Side-chain swaps in a minibinder against 3-phosphoglycerate kinase

The target is 3-phosphoglycerate kinase from Gammaproteobacteria.

Target sequence: MKKIITLLALLSPLAVQAFPFDVEKELNGTEINIQTLDLGDNTASVTLTNYGEVDTICRVRFRNGPEVPRVRQATLAAGETANLVVTFSSMVIRMRVNVDCKQNI

Starting binder sequence: DYILEVRARIAAIRAIIAVLEGLANSGHKKEEAIRQVVKVLSRKSSRLKAYVDEQERKGRPVSKSILQKVTKLLEYAVKVATNALD

Predicted structure:
Amino acid sequence: MKKIITLLALLSPLAVQAFPFDVEKELNGTEINIQTLDLGDNTASVTLTNYGEVDTICRVRFRNGPEVPRVRQATLAAGETANLVVTFSSMVIRMRVNVDCKQNI
Amino acid sequence: DYILEVRARIAAIRAIIAVLEGLANSGHKKEEAIRQVVKVLSRKSSRLKAYVDEQERKGRPVSKSILQKVTKLLEYAVKVATNALD
């Protein structure tokens, strides 16, 4: 199964136009990698990876101007990844993302 | 005309959706997040397929920008599935 998915990844990516992301993060000593991706049609994704050794809980707020913000939460054990996705109804010109993480005690 | 390439990528996305649905139904610890991704992928792939079907019916070509859009969606689907299988 993983080999089939890897073969699909060999399809060459093409440059695409995307809205910019402004990411603000407060990791509070946790070791979280944050990747953003514009999926088109006012859809944004954030991928969180815990490359540290402590259990972490993150709260991610997605903002599109005056539209109601979207909030997602993810718990991440060491080495875990979470893929968070939101869709806004208004055009996204710039996506603002606040990522707040702390140890999940 | 990129119709064949786009159709191939839509098929690949649908295969990945099936994998993700199977993982969610088996009680994956990120089940809720996976189901949200499946919902997004399913909606976008269905809209792309409907568009491509309409272009084919009209005898119109499928643009490179559509190939770029579906390729980006496929790359995302692959990333999610790879993470979920680890």

Every structure here is a computed model of binder and target together, and every binding outcome is a prediction rather than a measurement.

1. What happens if the starting binder takes Y76F/D86Y, one swap in helix 3 and one at the end of the chain? Result: Predicted binding is greatly reduced. In the start, binder Y76 rests against target L37, L39 and S45, and binder D86 forms a salt bridge with target K2. The variant cannot be placed reliably on the target, so its contacts are unknown. Phenylalanine keeps the ring at 76 but lacks the hydroxyl, while tyrosine replaces a charge with bulk at 86. Either could be responsible.

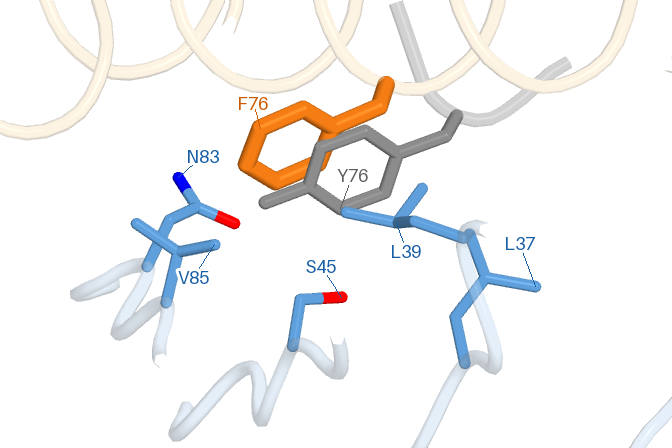
Binder Y76F beside target L37, L39 and S45, with the old side chain in gray, the new one in orange and target residues in blue. In every panel, a dashed line is a polar contact in that particular model; only those that persist from model to model count as bonds in the text.

2. How does the binder fare with K79Y/L85D, both in helix 3? Result: This variant underperforms the start in silico by a wide margin. Binder K79 donates a hydrogen bond to target T47, and binder L85 lies against target M1. The swaps put a rigid ring in place of a flexible amine and a charge in place of a hydrophobic group. No dependable complex emerges, and their effects cannot be separated.

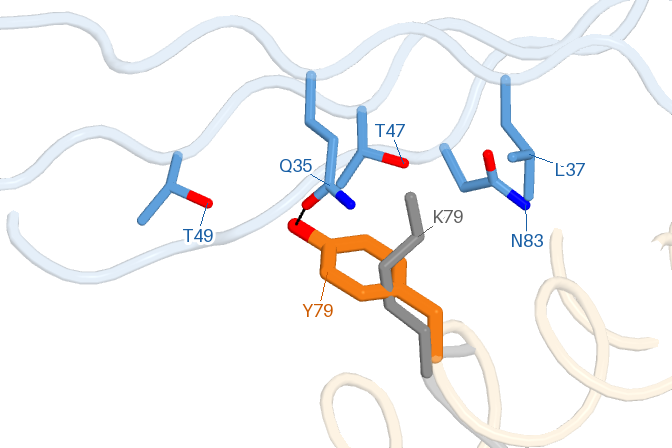
Binder K79Y near target L37, T47 and T49.

3. What does Y76I do, exchanging the binder's aromatic ring for a branched hydrocarbon? Result: The swap is predicted to impair binding severely. Isoleucine might seem a natural partner for target L37 and L39, yet the model finds no convincing placement. Hydrophobicity alone appears insufficient on this strand surface, where tyrosine's flat shape, reach and hydroxyl may all matter.

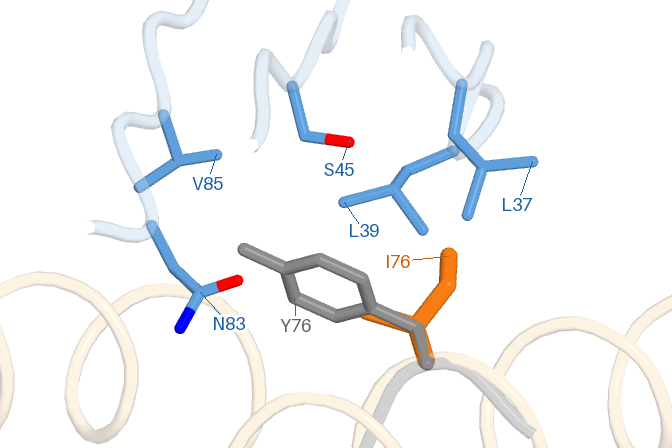
Binder Y76I, overlaid on the earlier pose, with target L37, L39 and S45.

4. And A12L, a larger hydrophobic residue in the binder's helix 1? Result: Predicted binding falls far below that of the start. Binder A12 sits against target L8, whereas the leucine variant has no well-defined position on the target. A plausible reading is that this spot has room for a methyl group and little more.

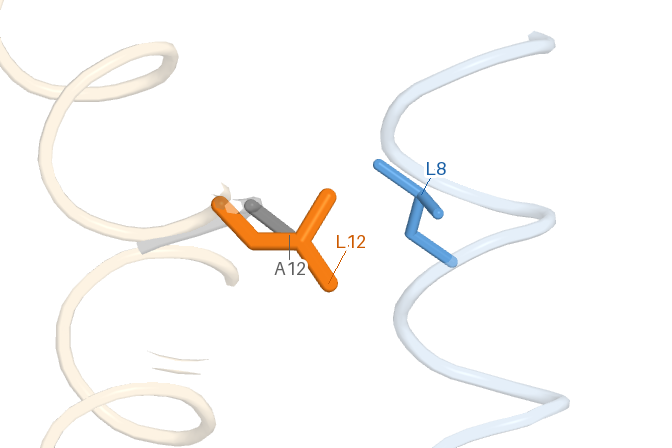
Binder A12L next to target L8.

5. What follows from K72H in the binder's helix 3? Result: The variant underperforms heavily in silico, and the start remains the current lead. Binder K72 hydrogen-bonds to the backbone of target D38. Histidine can also donate a hydrogen bond, but it is shorter, stiffer and mostly uncharged, so it may not reach the same partner. The modeled complex is too uncertain to confirm this.

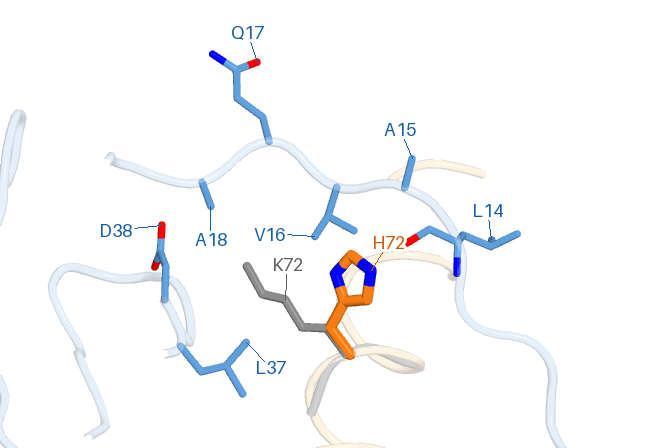
Binder K72H, overlaid on the earlier pose, near target Q17, L37 and D38.

6. Suppose the binder's terminal acid becomes an amide, D86N: which way does the prediction move? Result: Predicted binding is improved, and this variant becomes the current lead. The salt bridge to target K2 disappears, and binder N86 finds no lasting partner. The binder shifts, bringing its V37 against target V85, while its I16 leaves target L8 and its V78 leaves target I5 and A9. The new seating may be what helps, but the contacts alone do not explain the gain.

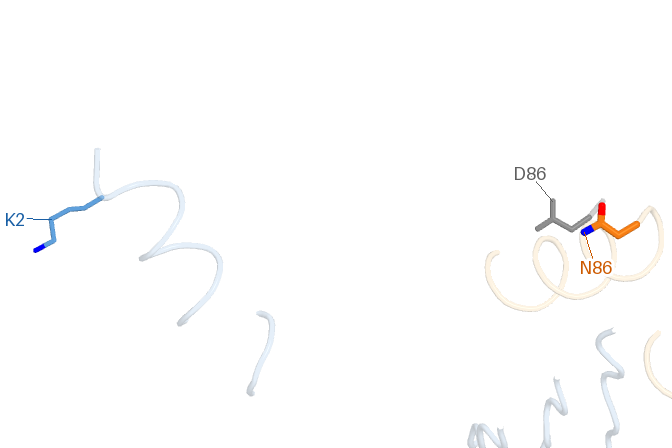
Binder D86N with target K2.

7. With D86N in place, what is the effect of N83S in the binder's helix 3? Result: The variant outperforms the current lead in silico, so N83S/D86N is carried forward. Binder N83 leans on target T81 and hydrogen-bonds to the target's own N83. Serine keeps the T81 contact without that bond, and binder V37 loses its packing against target V85. A smaller polar side chain may fit more easily against the strand, although no added contact accounts for the improvement.

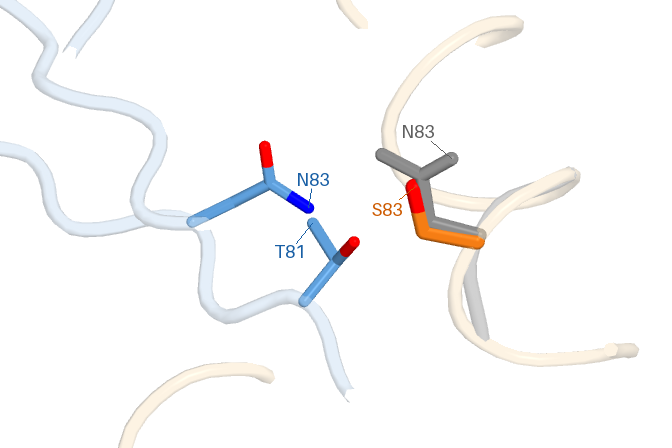
Binder N83S beside target T81 and N83, with the old binder overlaid on the new pose.

8. How does K29R, which keeps the positive charge in a binder loop, compare? Result: It is predicted to impair binding sharply. Binder K29 lies along target E80 and forms a salt bridge with it. Arginine could pair with glutamate in principle, but this variant yields no trustworthy arrangement. Its broad guanidinium group may suit the local geometry less well than lysine's compact amine.

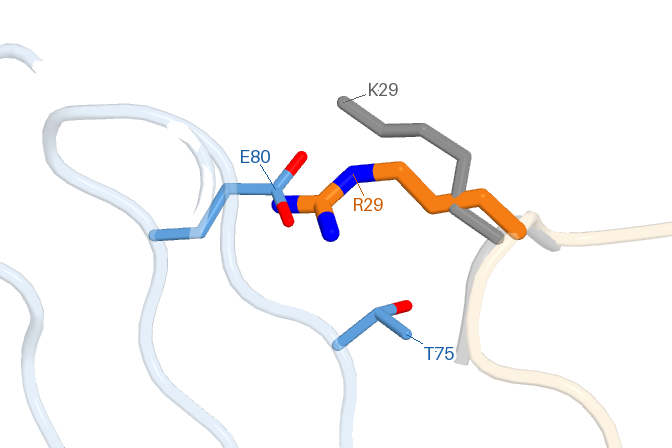
Binder K29R, overlaid on the earlier pose, with target T75 and E80.

9. What if the binder's helix 3 takes an acid, Y76E? Result: Predicted binding is much reduced relative to the current lead. Tyrosine covers target L37, L39 and S45, while the glutamate variant cannot be positioned with any certainty. The swap probably costs both the ring's packing surface and the energy needed to strip water from a charge beside the leucines.

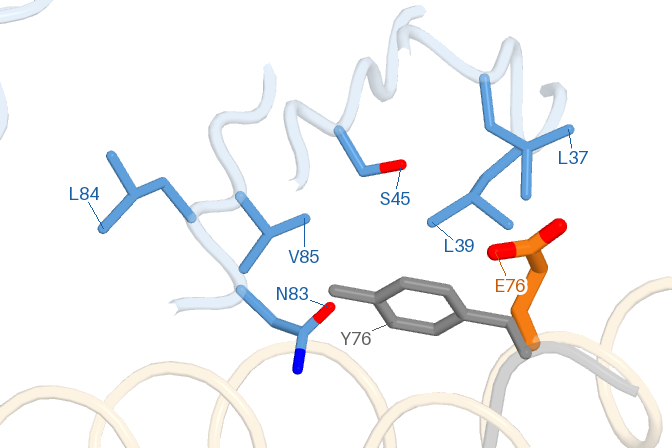
Binder Y76E, overlaid on the earlier pose, among target L37, L39 and S45.

10. Where does R9I/V40N, spanning the binder's helices 1 and 2, rank? Result: It underperforms the current lead badly in silico. Binder R9 only grazes target L11, whereas binder V40 makes a hydrophobic contact with target V85. Placing a polar amide against that valine is a likely cost. With no reliable model of the variant and both swaps made together, however, R9I cannot be ruled out.

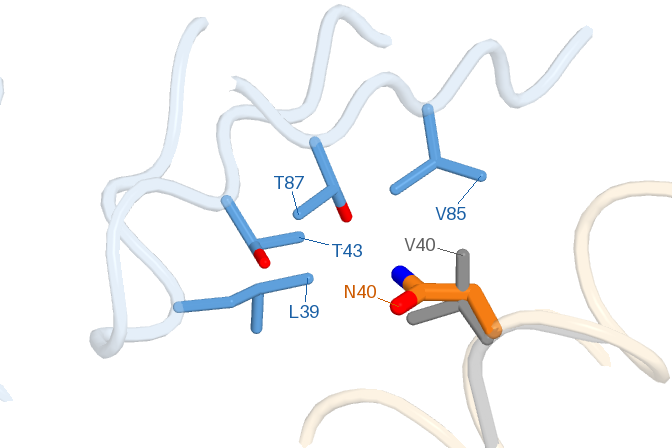
Binder V40N, overlaid on the earlier pose, near target L39, V85 and T87.

11. What comes of K44N/T71K, removing a lysine from the binder's helix 2 and adding one to helix 3? Result: The pair is predicted to impair binding greatly. Binder K44 forms a salt bridge with target D41 and hydrogen-bonds to target T43 and the backbone of G40. Binder T71 nestles against target S12 and P13. Asparagine may be too short and neutral for the first role, and lysine too long for the second, but the variant's contacts are unresolved.

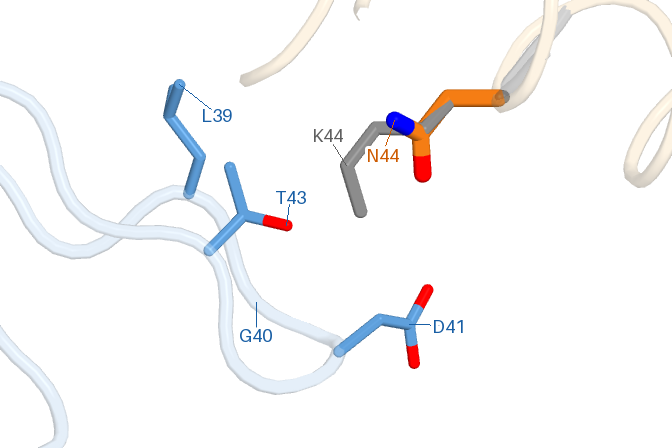
Binder K44N, overlaid on the earlier pose, with target G40, D41 and T43.

12. How about K69R/K79E, preserving one charge and reversing another in the binder's helix 3? Result: Predicted binding is reduced. In the current lead, binder K69 makes a salt bridge with target D41 and binder K79 hydrogen-bonds to target T47. The variant sits differently on the target, and neither new side chain holds a steady contact. Glutamate cannot donate a hydrogen bond as lysine does, which may contribute, though neither swap is tested alone.

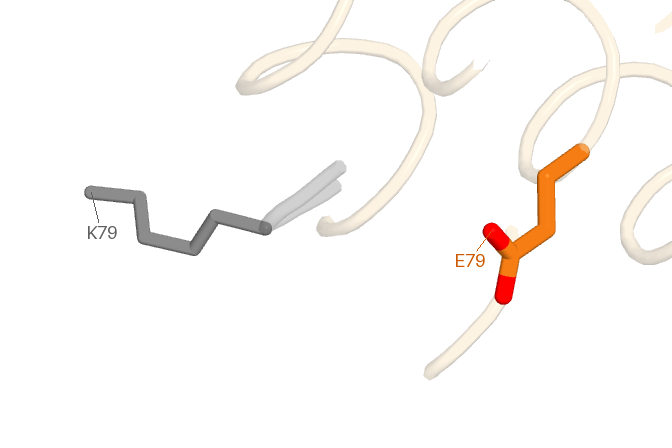
Binder K79E, with the old binder overlaid on the new pose and no target residue near enough to draw.

13. What do we get from V19A/Y76Q, in the binder's helices 1 and 3? Result: This variant strongly underperforms in silico and has no clear binding mode. Binder V19 touches target M1, and alanine offers less surface for that contact. Glutamine at 76 can form hydrogen bonds but has no ring to lay over target L37 and L39. The outcome fits a preference for tyrosine there, although V19A may share the blame.

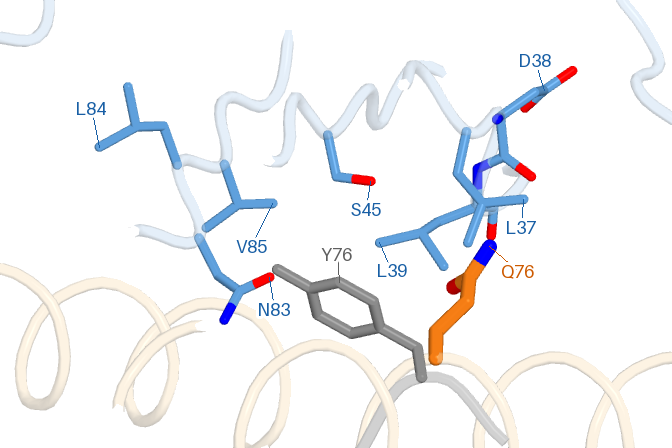
Binder Y76Q, overlaid on the earlier pose, beside target L37, L39 and S45.

14. How does the prediction respond to Q36F, an aromatic swap in the binder's helix 2? Result: Predicted binding is reduced steeply. Binder Q36 only brushes target R72 and V85. A phenyl ring might be expected to enlarge that contact, but the variant gives no credible complex. The ring may be too bulky, or the position may need a polar group.

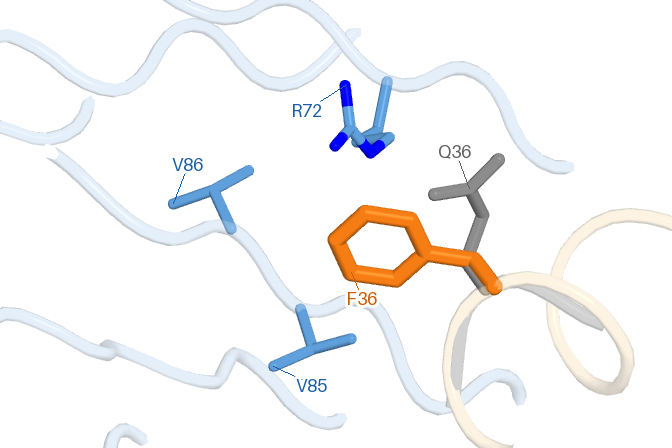
Binder Q36F, overlaid on the earlier pose, near target R72 and V85.

15. What difference does one extra carbon make, with V37L in the binder's helix 2? Result: The swap is predicted to impair binding drastically. In the current lead, binder V37 makes only glancing contact with target N83 and V85, and with leucine the binder's placement becomes uncertain. Light contact need not mean spare room, and leucine's longer shape may disturb how the helix sits.

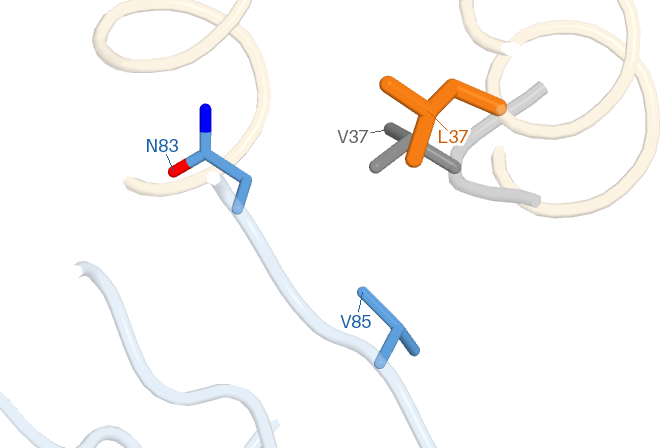
Binder V37L with target N83 and V85.

16. And Q36E, which adds a charge to the binder while keeping the side chain's size? Result: The variant underperforms the current lead in silico by a large margin. Where glutamine skims target R72 and V85, glutamate hydrogen-bonds to target T87 in a different binding arrangement. The salt bridge one might expect with R72 does not appear. Together with Q36F, this suggests that a neutral amide suits the position.

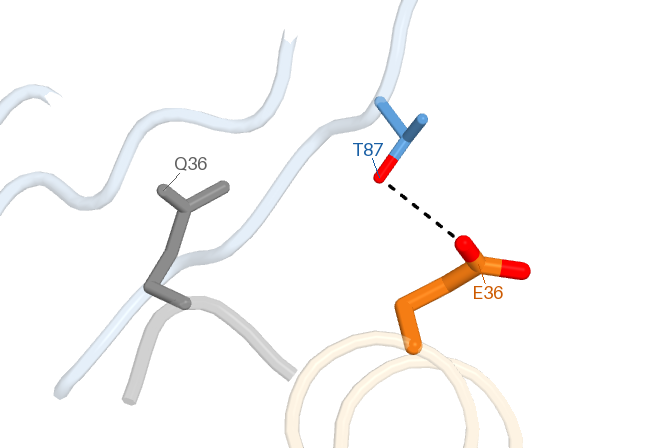
Binder Q36E beside target T87, with the old binder overlaid on the new pose.

17. What happens when V40A/E75D shortens side chains in the binder's helices 2 and 3? Result: Predicted binding is severely reduced. Binder V40 meets target V85, and binder E75 lies against target S12. Each swap keeps the chemical class but gives up reach, so either could leave a gap. The model offers no firm placement from which to tell.

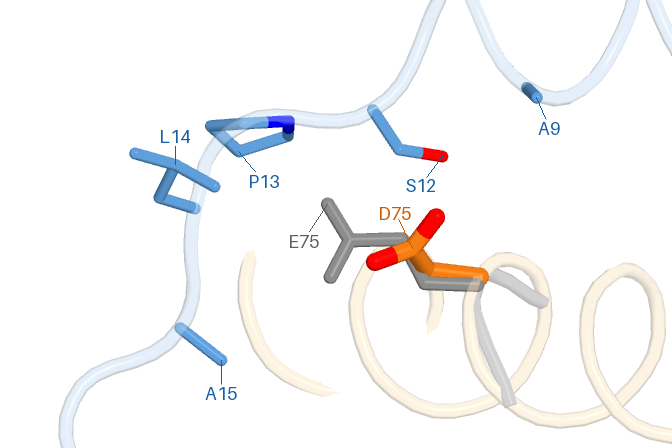
Binder E75D, overlaid on the earlier pose, near target A9, S12 and P13.

18. How does K30N/R43N fare, replacing positive charges with amides in the binder's loop and helix 2? Result: Predicted binding is greatly improved, and these swaps join N83S/D86N in the current lead. Binder N30 keeps lysine's hydrogen bond to the backbone of target T75, gives up the E80 salt bridge and A82 contact, and settles against target A74. Binder N43 loses arginine's hydrogen bond to target T87 and finds no regular partner. As the binder shifts, its Q36 lies against and hydrogen-bonds to target R72, and its V37 regains packing with target V85. Shorter side chains may let helix 2 seat better, but neither swap can be credited alone.

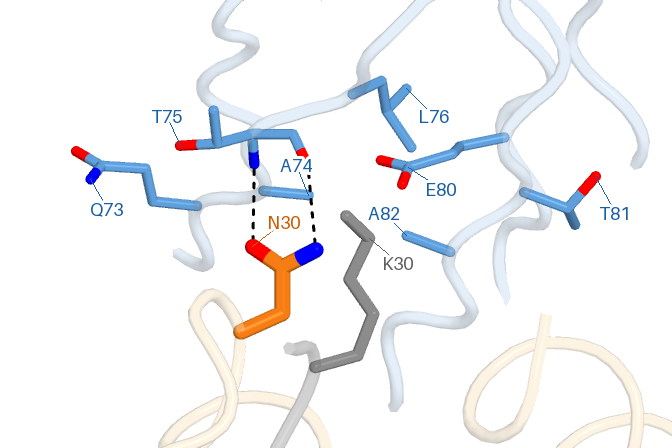
Binder K30N among target A74, T75, E80 and A82.

19. What does V37L do in this new binder background? Result: It is again predicted to impair binding greatly. Binder V37 now rests on target V85, and leucine reaches both V85 and target N83. The binder shifts, and its K29 gains packing against target E80. These added contacts do not explain the loss, though the larger side chain may push helix 2 out of a better seat.

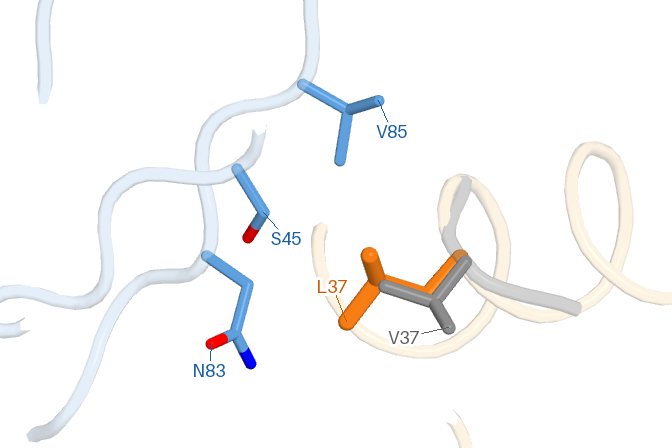
Binder V37L near target S45, N83 and V85, with the old binder overlaid on the new pose.

The best design overall is variant 18, which carries K30N/R43N/N83S/D86N and far outperforms the start in silico, with a confidently modeled interface.

Final binder sequence: DYILEVRARIAAIRAIIAVLEGLANSGHKNEEAIRQVVKVLSNKSSRLKAYVDEQERKGRPVSKSILQKVTKLLEYAVKVATSALN

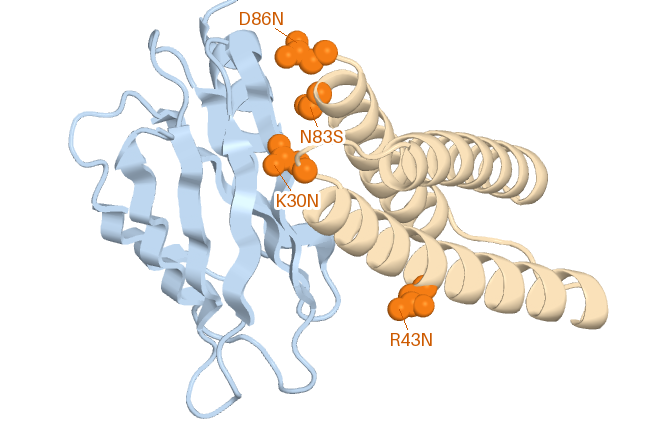
The whole final complex, with the target in pale blue, the binder in pale orange and the side chains that differ from the start as orange spheres.

What, then, does this target want from a binder? The predictions favor closely fitted hydrophobic contacts on its strands. Binder Y76 covers target L37 and L39 and, in the final model, hydrogen-bonds to target S45, a role suited to a ring with a hydroxyl. Compact valines at binder positions 37 and 40 meet target V85, while binder V80 rests on target N83.

Around this center, the favored design uses lysines for reach and charge. Binder K29 pairs with target E80, binder K44 and K69 pair with target D41, and binder K72 and K79 hydrogen-bond to the target's D38 backbone and T47, respectively. Neutral polar residues complete the interface, with binder N30 at target A74 and T75, binder Q36 at target R72, and binder S83 at target T81 and N83. Asparagines at binder positions 43 and 86 belong to the best design without holding any steady contact.

The predictions argue against replacing binder Y76, enlarging A12 or V37, making Q36 aromatic or acidic, and assuming that arginine can stand in for K29 or histidine for K72. Swaps at binder V40, K44 and K79 also look risky, though that evidence comes only from paired swaps. Overall, the predictions appear to favor how well the whole binder sits over any individual bond, since a variant can lose a salt bridge and rank higher, or gain contacts and rank far lower.